A nanobody against bacterial peptidase M15

A tyrosine on one strand of the target, a bacterial peptidase M15, was the landmark of this site: the starting nanobody (VHH) met it with both framework and CDR2 residues. Nothing here was measured at the bench, and the structures and effects on binding are all computed predictions.

Target sequence, possibly one domain of the protein: MKRLNDFQLSKHFNLREFMCPCCGRVKIYPDLIEALELLRKYIGAKPIYITSGYRCPEHNRAIGGAPDSDHLYGYAADIVVEGMSGAALALAATAFPTLIKRIGTYDGNSEMVHIGIQDRSPLPSRWGPVWSEQERDDKNA

Starting nanobody: QVQLQESGGGLVQAGGSLRLSCAVSGITVSLYVMYWYRQAPGKQRELVAIIKDNGITYYADSAKGRFTISRDNTKNTVYLQMDNLKPEDTAVYYCNAVQGRNSYWGQGTQVTVSS

Modelled complex:
């Protein structure tokens, strides 16, 4: 029997990788999948692991996610790449500015990067320790 | 207070098996993405396996077909079953729990595989 959301969206990404863990619902945009495939190729075809995709409001709240998180709308994925630091991965994502609008990094998880495909101004487009003070715009939100 | 405690490491001959455990307190493992990493002396830490809060698993190429990550939510514990062990698997193995900005690490358990 086929598992929930078991549908191949692209060569390397299946819809079920992006579903909310609490309810199985999913929102996803073609631009996010394209961004991930391009990024994967750019970093030498290293596997990209999707650690968080769409989050329903209940799940987002339960894990302490931002009230207007990209994940609520299916705009973003949190990703980890085998053999890359979060710093290196975040910098690689800057190569695709027409698709990847928001790039977040985290003090407590030096491996994980948030990539978002939607400009959310005045919400920040860059956050966390990878970015210089001039590159960050979390003070403008 | 959050604690992650790895156990189950030790000395094993090549071709053998070990099962690592990561006992977790202070958080609910089913709400976290759980990782196994390993680090050999003088080398960078490398990813071994991931089990997501939705149950999806990922494996590093070095682990595929030999290692299995699993989770027992009633015991609040994550496991790494390691089969067909090789000397290059010798390392300290760490578990890591991640939820949004929260990240917690265990102290590690040594795995030594002799030829």
């Amino acid at each position: 029997m086929k598992r929930l959301n078991d549908f191949q969206l692209s060569k390397h990404f299946n819809l079920r990788e992006f579903m909310c863990p609490c309810c199985g619902r999913v929102k996803i945009y073609p631009d996010l999948i394209e961004a991930l495939e391009l990024l994967r190729k750019y970093i030498g075809a290293k596997p990209i692991y999707i650690t968080s995709g769409y989050r329903c409001p209940e799940h987002n709240r339960a894990i302490g996610g931002a009230p207007d998180s990209d994940h609520l709308y299916g705009y973003a994925a949190d990703i980890v790449v085998e053999g890359m630091s979060g710093a290196a991965l975040a910098l690689a994502a800057t190569a695709f500015p027409t698709l990847i609008k928001r790039i977040g990094t985290y003090d407590g998880n030096s491996e994980m990067v948030h990539i978002g495909i939607q400009d959310r101004s005045p919400l920040p487009s860059r956050w966390g320790p990878v970015w210089s003070e001039q590159e960050r715009d979390d003070k403008n939100a | 207070q959050v604690q992650l405690q790895e156990s189950g490491g030790g000395l094993v001959q090549a071709g053998g098996s070990l099962r690592l455990s990561c006992a977790v307190s202070g958080i609910t493992v089913s709400l976290y993405v759980m990782y196994w990493y390993r680090q050999a002396p003088g080398k960078q830490r490398e990813l071994v396996a991931i089990i997501k809060d939705n149950g999806i698993t990922y494996y590093a190429d070095s682990a595929k077909g030999r290692f299995t990550i699993s989770r027992d939510n009633t015991k609040n514990t994550v496991y790494l079953q390691m089969d067909n062990l090789k000397p290059e698997d010798t390392a300290v193995y760490y578990c890591n729990a991640v939820q949004g900005r929260n990240s917690y690490w265990g102290q590690g358990t040594q795995v030594t595989v002799s030829s």

Residues are numbered sequentially along each chain, not by an antibody scheme. The tyrosine, target Tyr49, lay against binder Leu47, Ile50 and Tyr58 and hydrogen-bonded to the backbone of binder Tyr59. CDR2 also covered target Ile50 and Thr51 on the same strand, the helical Arg16 and Glu17, and the loop residues Met19 and Pro21. CDR3 reached target Ile63, in another helix, and the loop residues from Tyr106 to Met112. In the framework, binder Arg45 formed a salt bridge with target Glu111. Each variant was made from the best design so far and compared with it.

Arg101→His, in CDR3, gave higher predicted affinity. The arginine had rested against target Tyr106, and the histidine kept that contact while adding a hydrogen bond to the backbone of target Asp107. A compact ring with polar nitrogens can lie against an aromatic neighbor and bond to nearby main chain, which may explain the gain. His101 was carried forward.

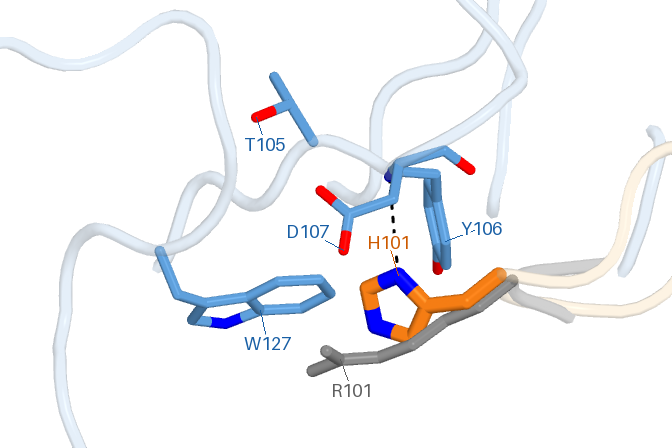
Arg101→His beside target Thr105, Tyr106, Asp107 and Trp127, with the old side chain in gray, the new one in orange and target residues in blue. The close-ups each come from a single predicted structure, whose polar contacts are dashed; the text counts only contacts that most of the models share.

Ser103→Tyr, further along CDR3, had a strongly negative predicted effect. The serine sat against target Gly108 and hydrogen-bonded to its backbone, whereas the tyrosine variant could not be placed reliably on the target. A short hydroxyl side chain suits such a close approach to main chain, and a phenol ring probably did not fit.

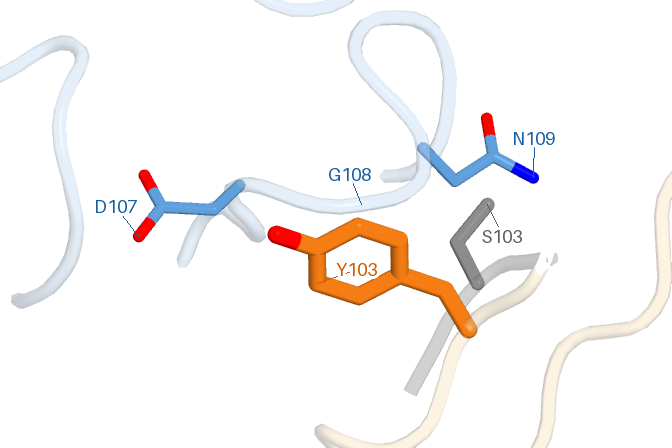
Ser103→Tyr with target Asp107, Gly108 and Asn109.

Gly100→Ala, also in CDR3, was computed to be unfavorable. The glycine had only grazed target Tyr106 and Met112. Alanine added faint contact with target Ile63, Gly64 and Gly65, but binder His101 lost its hydrogen bond to the target Asp107 backbone. The methyl group may have shifted the loop without finding firm packing in return.

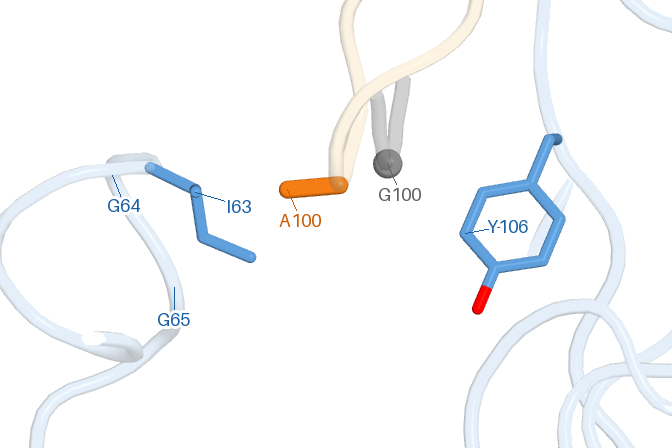
Gly100→Ala among target Ile63, Gly64, Gly65 and Tyr106.

With Val98→Asn in CDR3, predicted affinity was lower. Valine had packed against target Asn109 and Met112, while asparagine merely brushed these and Gly108. Binder Asn102 gained a hydrogen bond to the target Ile63 backbone, but binder His101 lost its bond to target Asp107. The polar amide seems to have been a poor replacement for branched, nonpolar packing against a methionine.

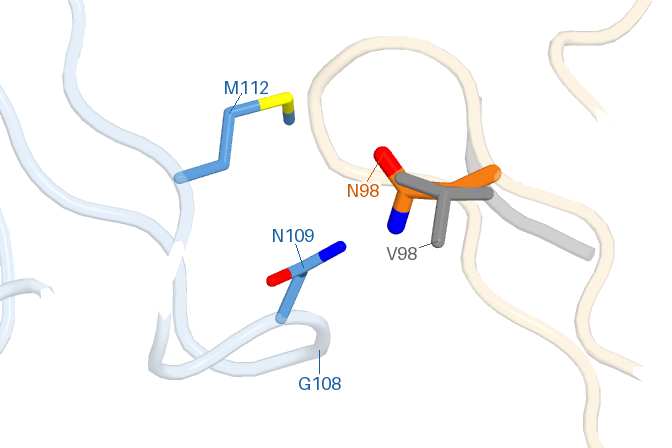
Val98→Asn next to target Gly108, Asn109 and Met112.

The predicted effect of Val33→Thr, in CDR1, was large and negative. Valine lay against target Thr51, and with threonine no dependable binding arrangement emerged. The two side chains are nearly the same shape, so the likely cost was putting a hydroxyl where a methyl had been.

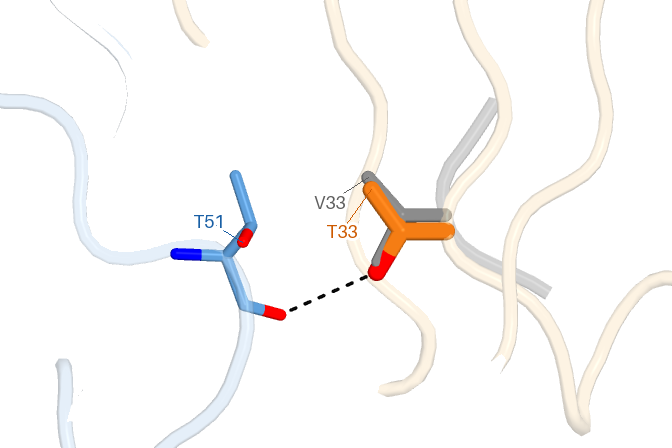
Val33→Thr facing target Thr51.

Tyr58→Arg, in CDR2, was computed to be highly unfavorable. The tyrosine packed against target Tyr49 and Ile50 and hydrogen-bonded to target Glu17 and the Ile50 backbone. Arginine could in principle pair with a glutamate, but the modelled complex was too uncertain to show any such contact. A flexible, charged chain apparently could not stand in for the ring and its hydroxyl.

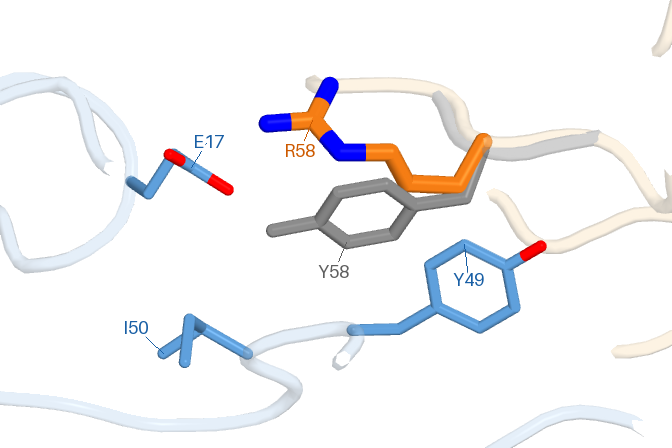
Tyr58→Arg, with the variant laid onto the earlier design's pose, beside target Glu17, Tyr49 and Ile50.

Gly100→Asp lowered predicted affinity sharply. In place of glycine's light touch on target Tyr106 and Met112, there was no trustworthy pose to inspect. Since alanine had also fared worse, this CDR3 position probably needs glycine's small size or backbone freedom, and a partly buried charge may have added to the penalty.

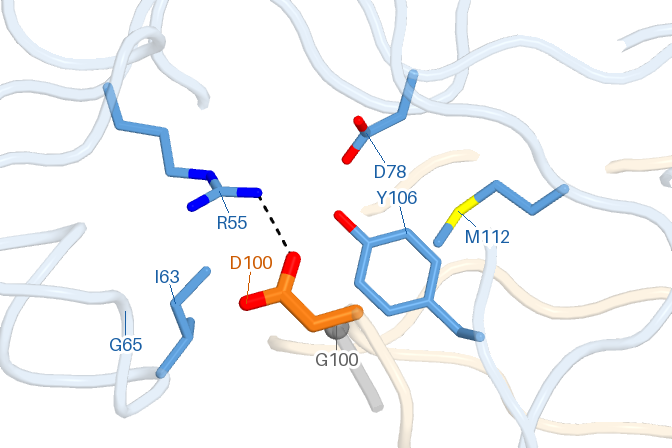
Gly100→Asp with target Arg55, Ile63, Gly65, Asp78, Tyr106 and Met112.

For Val33→His, predicted affinity was much lower. Once the valine against target Thr51 was replaced, the nanobody's position became uncertain. Histidine is both larger and more polar, and together with the threonine result this suggests that the spot suits a small hydrophobic side chain.

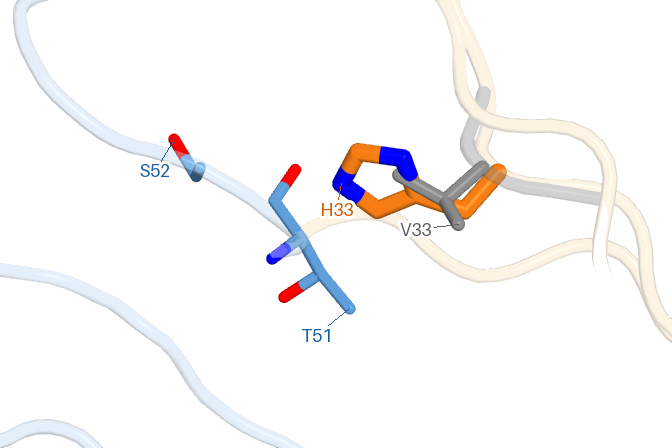
Val33→His near target Thr51 and Ser52.

Lys52→Phe, in CDR2, had a markedly negative predicted effect. Lysine had hydrogen-bonded to the backbones of target Glu17 and Ile50 while lying along target Ile50 and Thr51. The variant gave no credible complex. Phenylalanine removes the donor and adds a rigid ring, and this result alone could not separate the two effects.

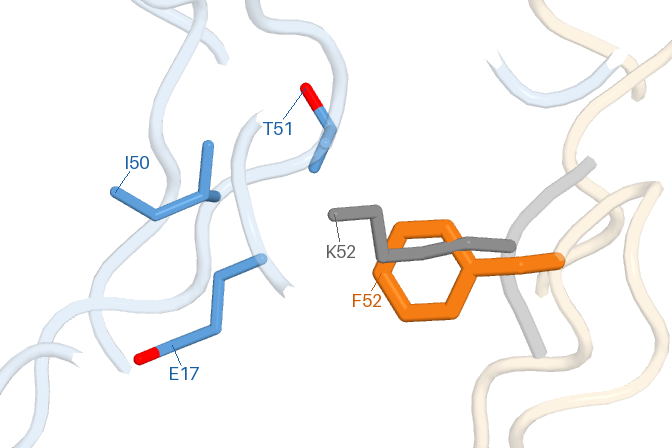
Lys52→Phe with target Glu17, Ile50 and Thr51.

Predicted affinity fell a long way with Tyr58→Met. Methionine offers hydrophobic bulk, but it has neither the flat ring that met target Tyr49 nor a hydroxyl for bonding to target Glu17 and the Ile50 backbone. Its own contacts could not be established, so either loss might have mattered.

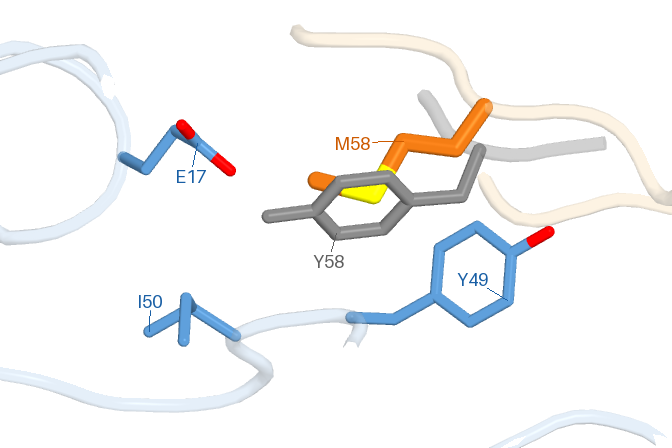
Tyr58→Met alongside target Glu17, Tyr49 and Ile50.

Tyr58→Phe was computed to be very unfavorable. Phenylalanine retains the ring that had packed against target Tyr49 and Ile50, yet the nanobody found no well-defined seat. Only the hydroxyl was removed, which points to its hydrogen bonding as a key part of this contact. The arginine and methionine results fit that reading.

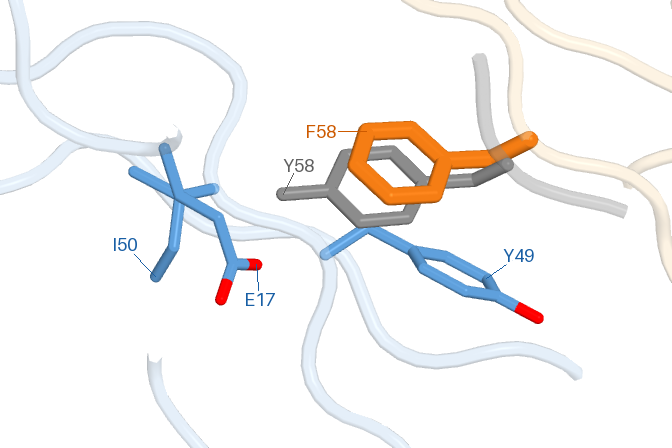
Tyr58→Phe alongside target Glu17, Tyr49 and Ile50.

Lys52→His gave far lower predicted affinity. Lysine's bonds to the target Glu17 and Ile50 backbones gave way to a complex too doubtful to interpret. Histidine can donate a hydrogen bond, but like phenylalanine it carries a stiff ring close to the main chain, which may have crowded the target strand.

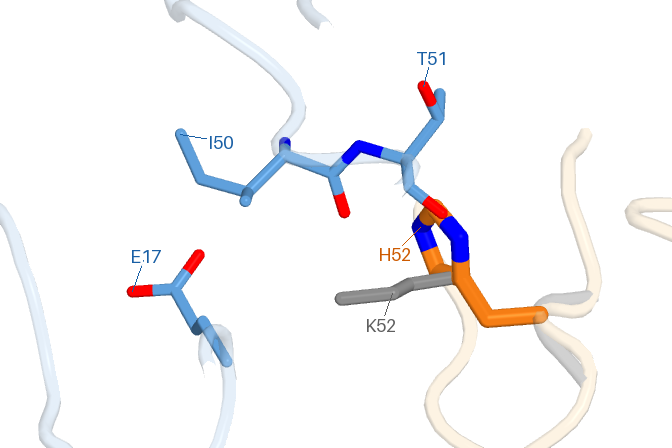
Lys52→His with target Glu17, Ile50 and Thr51.

The predicted effect of Asn102→Arg, in CDR3, was positive. Asparagine had made no consistent contact with the target, and the longer arginine just reached target Ile63. So slight a contact does not explain the gain. Arg102 joined His101 in the best design so far.

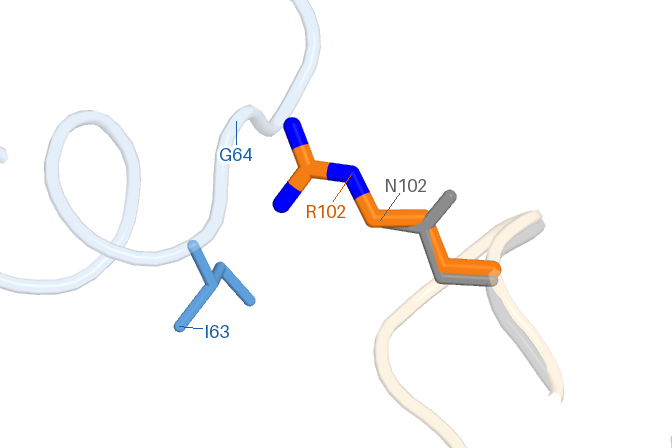
Asn102→Arg near target Ile63 and Gly64.

Ser103→Tyr, now made alongside Arg102, was again computed to be strongly unfavorable. The serine had still been tucked against target Gly108 and bonded to its backbone, and tyrosine once more left the binding mode unresolved. Changing the neighboring residue did not appear to make room for a ring.

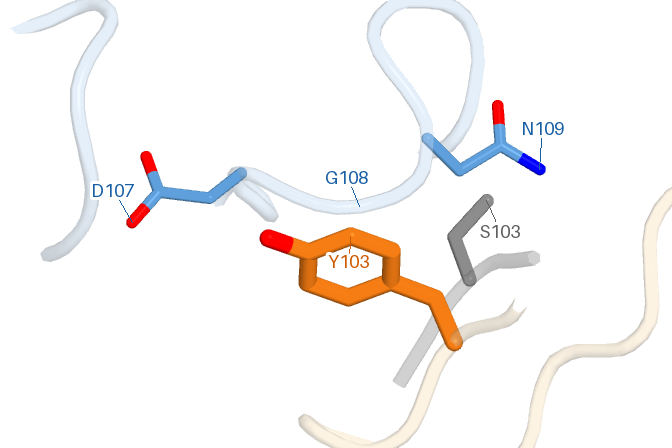
Ser103→Tyr shown with target Asp107, Gly108 and Asn109.

Ile56→Pro, in CDR2, made predicted affinity much lower. Isoleucine had leaned on target Arg16, whose long side chain offers some nonpolar surface, and the proline variant had no reliable placement. Proline restricts the backbone and removes its amide hydrogen, so it may have distorted CDR2 as well as giving up the packing.

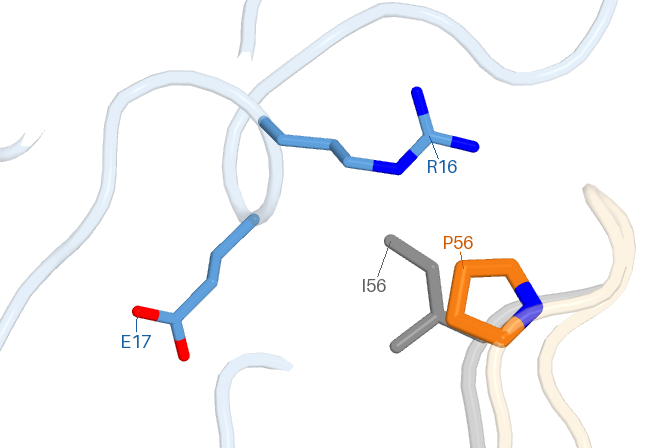
Ile56→Pro beside target Arg16 and Glu17.

Lys52→Thr had a large positive predicted effect. Threonine gave up lysine's hydrogen bonds to the target Glu17 and Ile50 backbones and only skimmed target Ile50 and Thr51. The gains appeared elsewhere: binder Leu31 packed against target Ile63, binder Asn54 hydrogen-bonded to the target Met19 backbone, and binder Ile56 extended its contact to target Glu17. A smaller residue probably let the surrounding loops settle closer. On that reading, phenylalanine and histidine suffered from their bulk more than from the loss of lysine's bonds. Thr52 was carried forward.

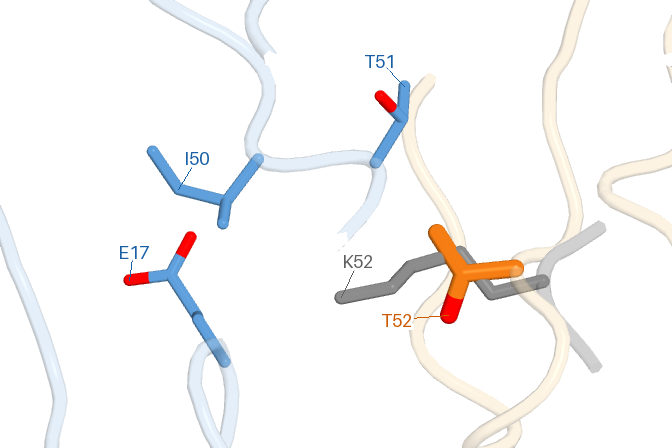
Lys52→Thr with target Glu17, Ile50 and Thr51.

Arg102→Thr left predicted affinity essentially unchanged. In the design carrying Thr52, the arginine hydrogen-bonded to the backbone of target Ile63, whereas threonine made no lasting contact with the target. That bond therefore seems to have contributed little. Arg102 stayed in place.

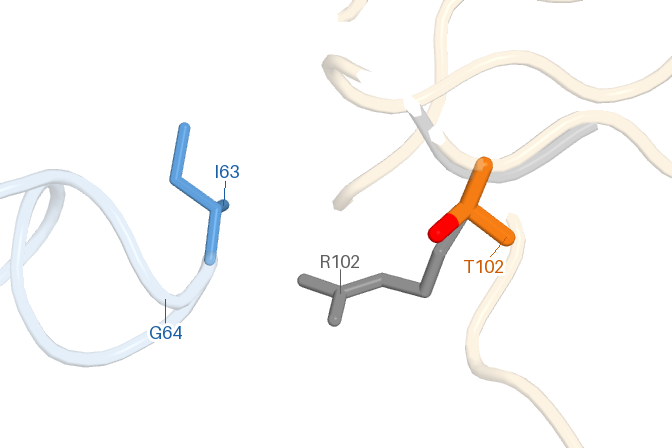
Arg102→Thr near target Ile63 and Gly64.

The best design overall was Lys52→Thr + Arg101→His + Asn102→Arg, with a confidently modelled interface and far higher predicted affinity than the starting nanobody.

Its sequence: QVQLQESGGGLVQAGGSLRLSCAVSGITVSLYVMYWYRQAPGKQRELVAIITDNGITYYADSAKGRFTISRDNTKNTVYLQMDNLKPEDTAVYYCNAVQGHRSYWGQGTQVTVSS

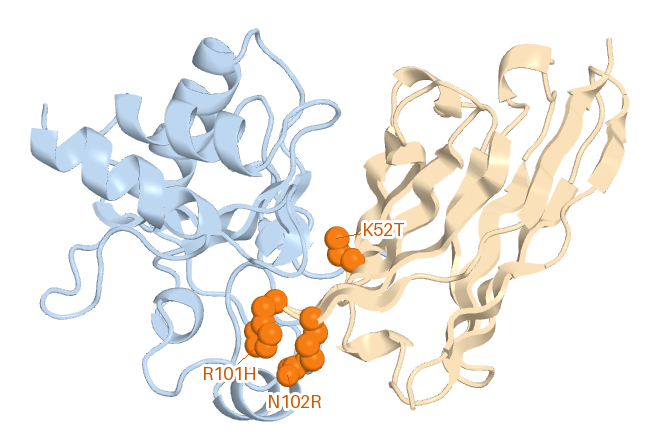
The whole final complex, with the target in pale blue, the binder in pale orange and the changed side chains Thr52, His101 and Arg102 as orange spheres.

The predictions favor a binder built around the target strand from Tyr49 to Thr51 and the neighboring Glu17. The clearest preference is for tyrosine at binder position 58, with its ring against the strand and its hydroxyl available for hydrogen bonding. They also favor a small nonpolar valine at 33 against target Thr51, isoleucine over proline at 56 against target Arg16 and Glu17, and a compact threonine at 52, even though it touches little itself. Binder Leu47, Ile50 and Tyr59 around target Tyr49, and binder Asp53 and Asn54 over target Pro21, complete this face but were never varied. Nor was binder Asp61, which remained close to the like-charged target Glu82.

In the binder's CDR3, the predictions favor valine at 98 against target Asn109, glycine at 100, histidine at 101 and a small serine at 103 bonded to the target Gly108 backbone. In the final complex His101 bonded main chain to main chain with target Gly108, so its earlier bond to Asp107 should not be treated as a requirement. Position 102 appears more tolerant, with arginine and threonine about equal. The changes predicted to weaken binding, and so best avoided, are rings at 52 or 103, polar replacements at 33 or 98, a side chain at 100, proline at 56 and loss of the tyrosine hydroxyl at 58.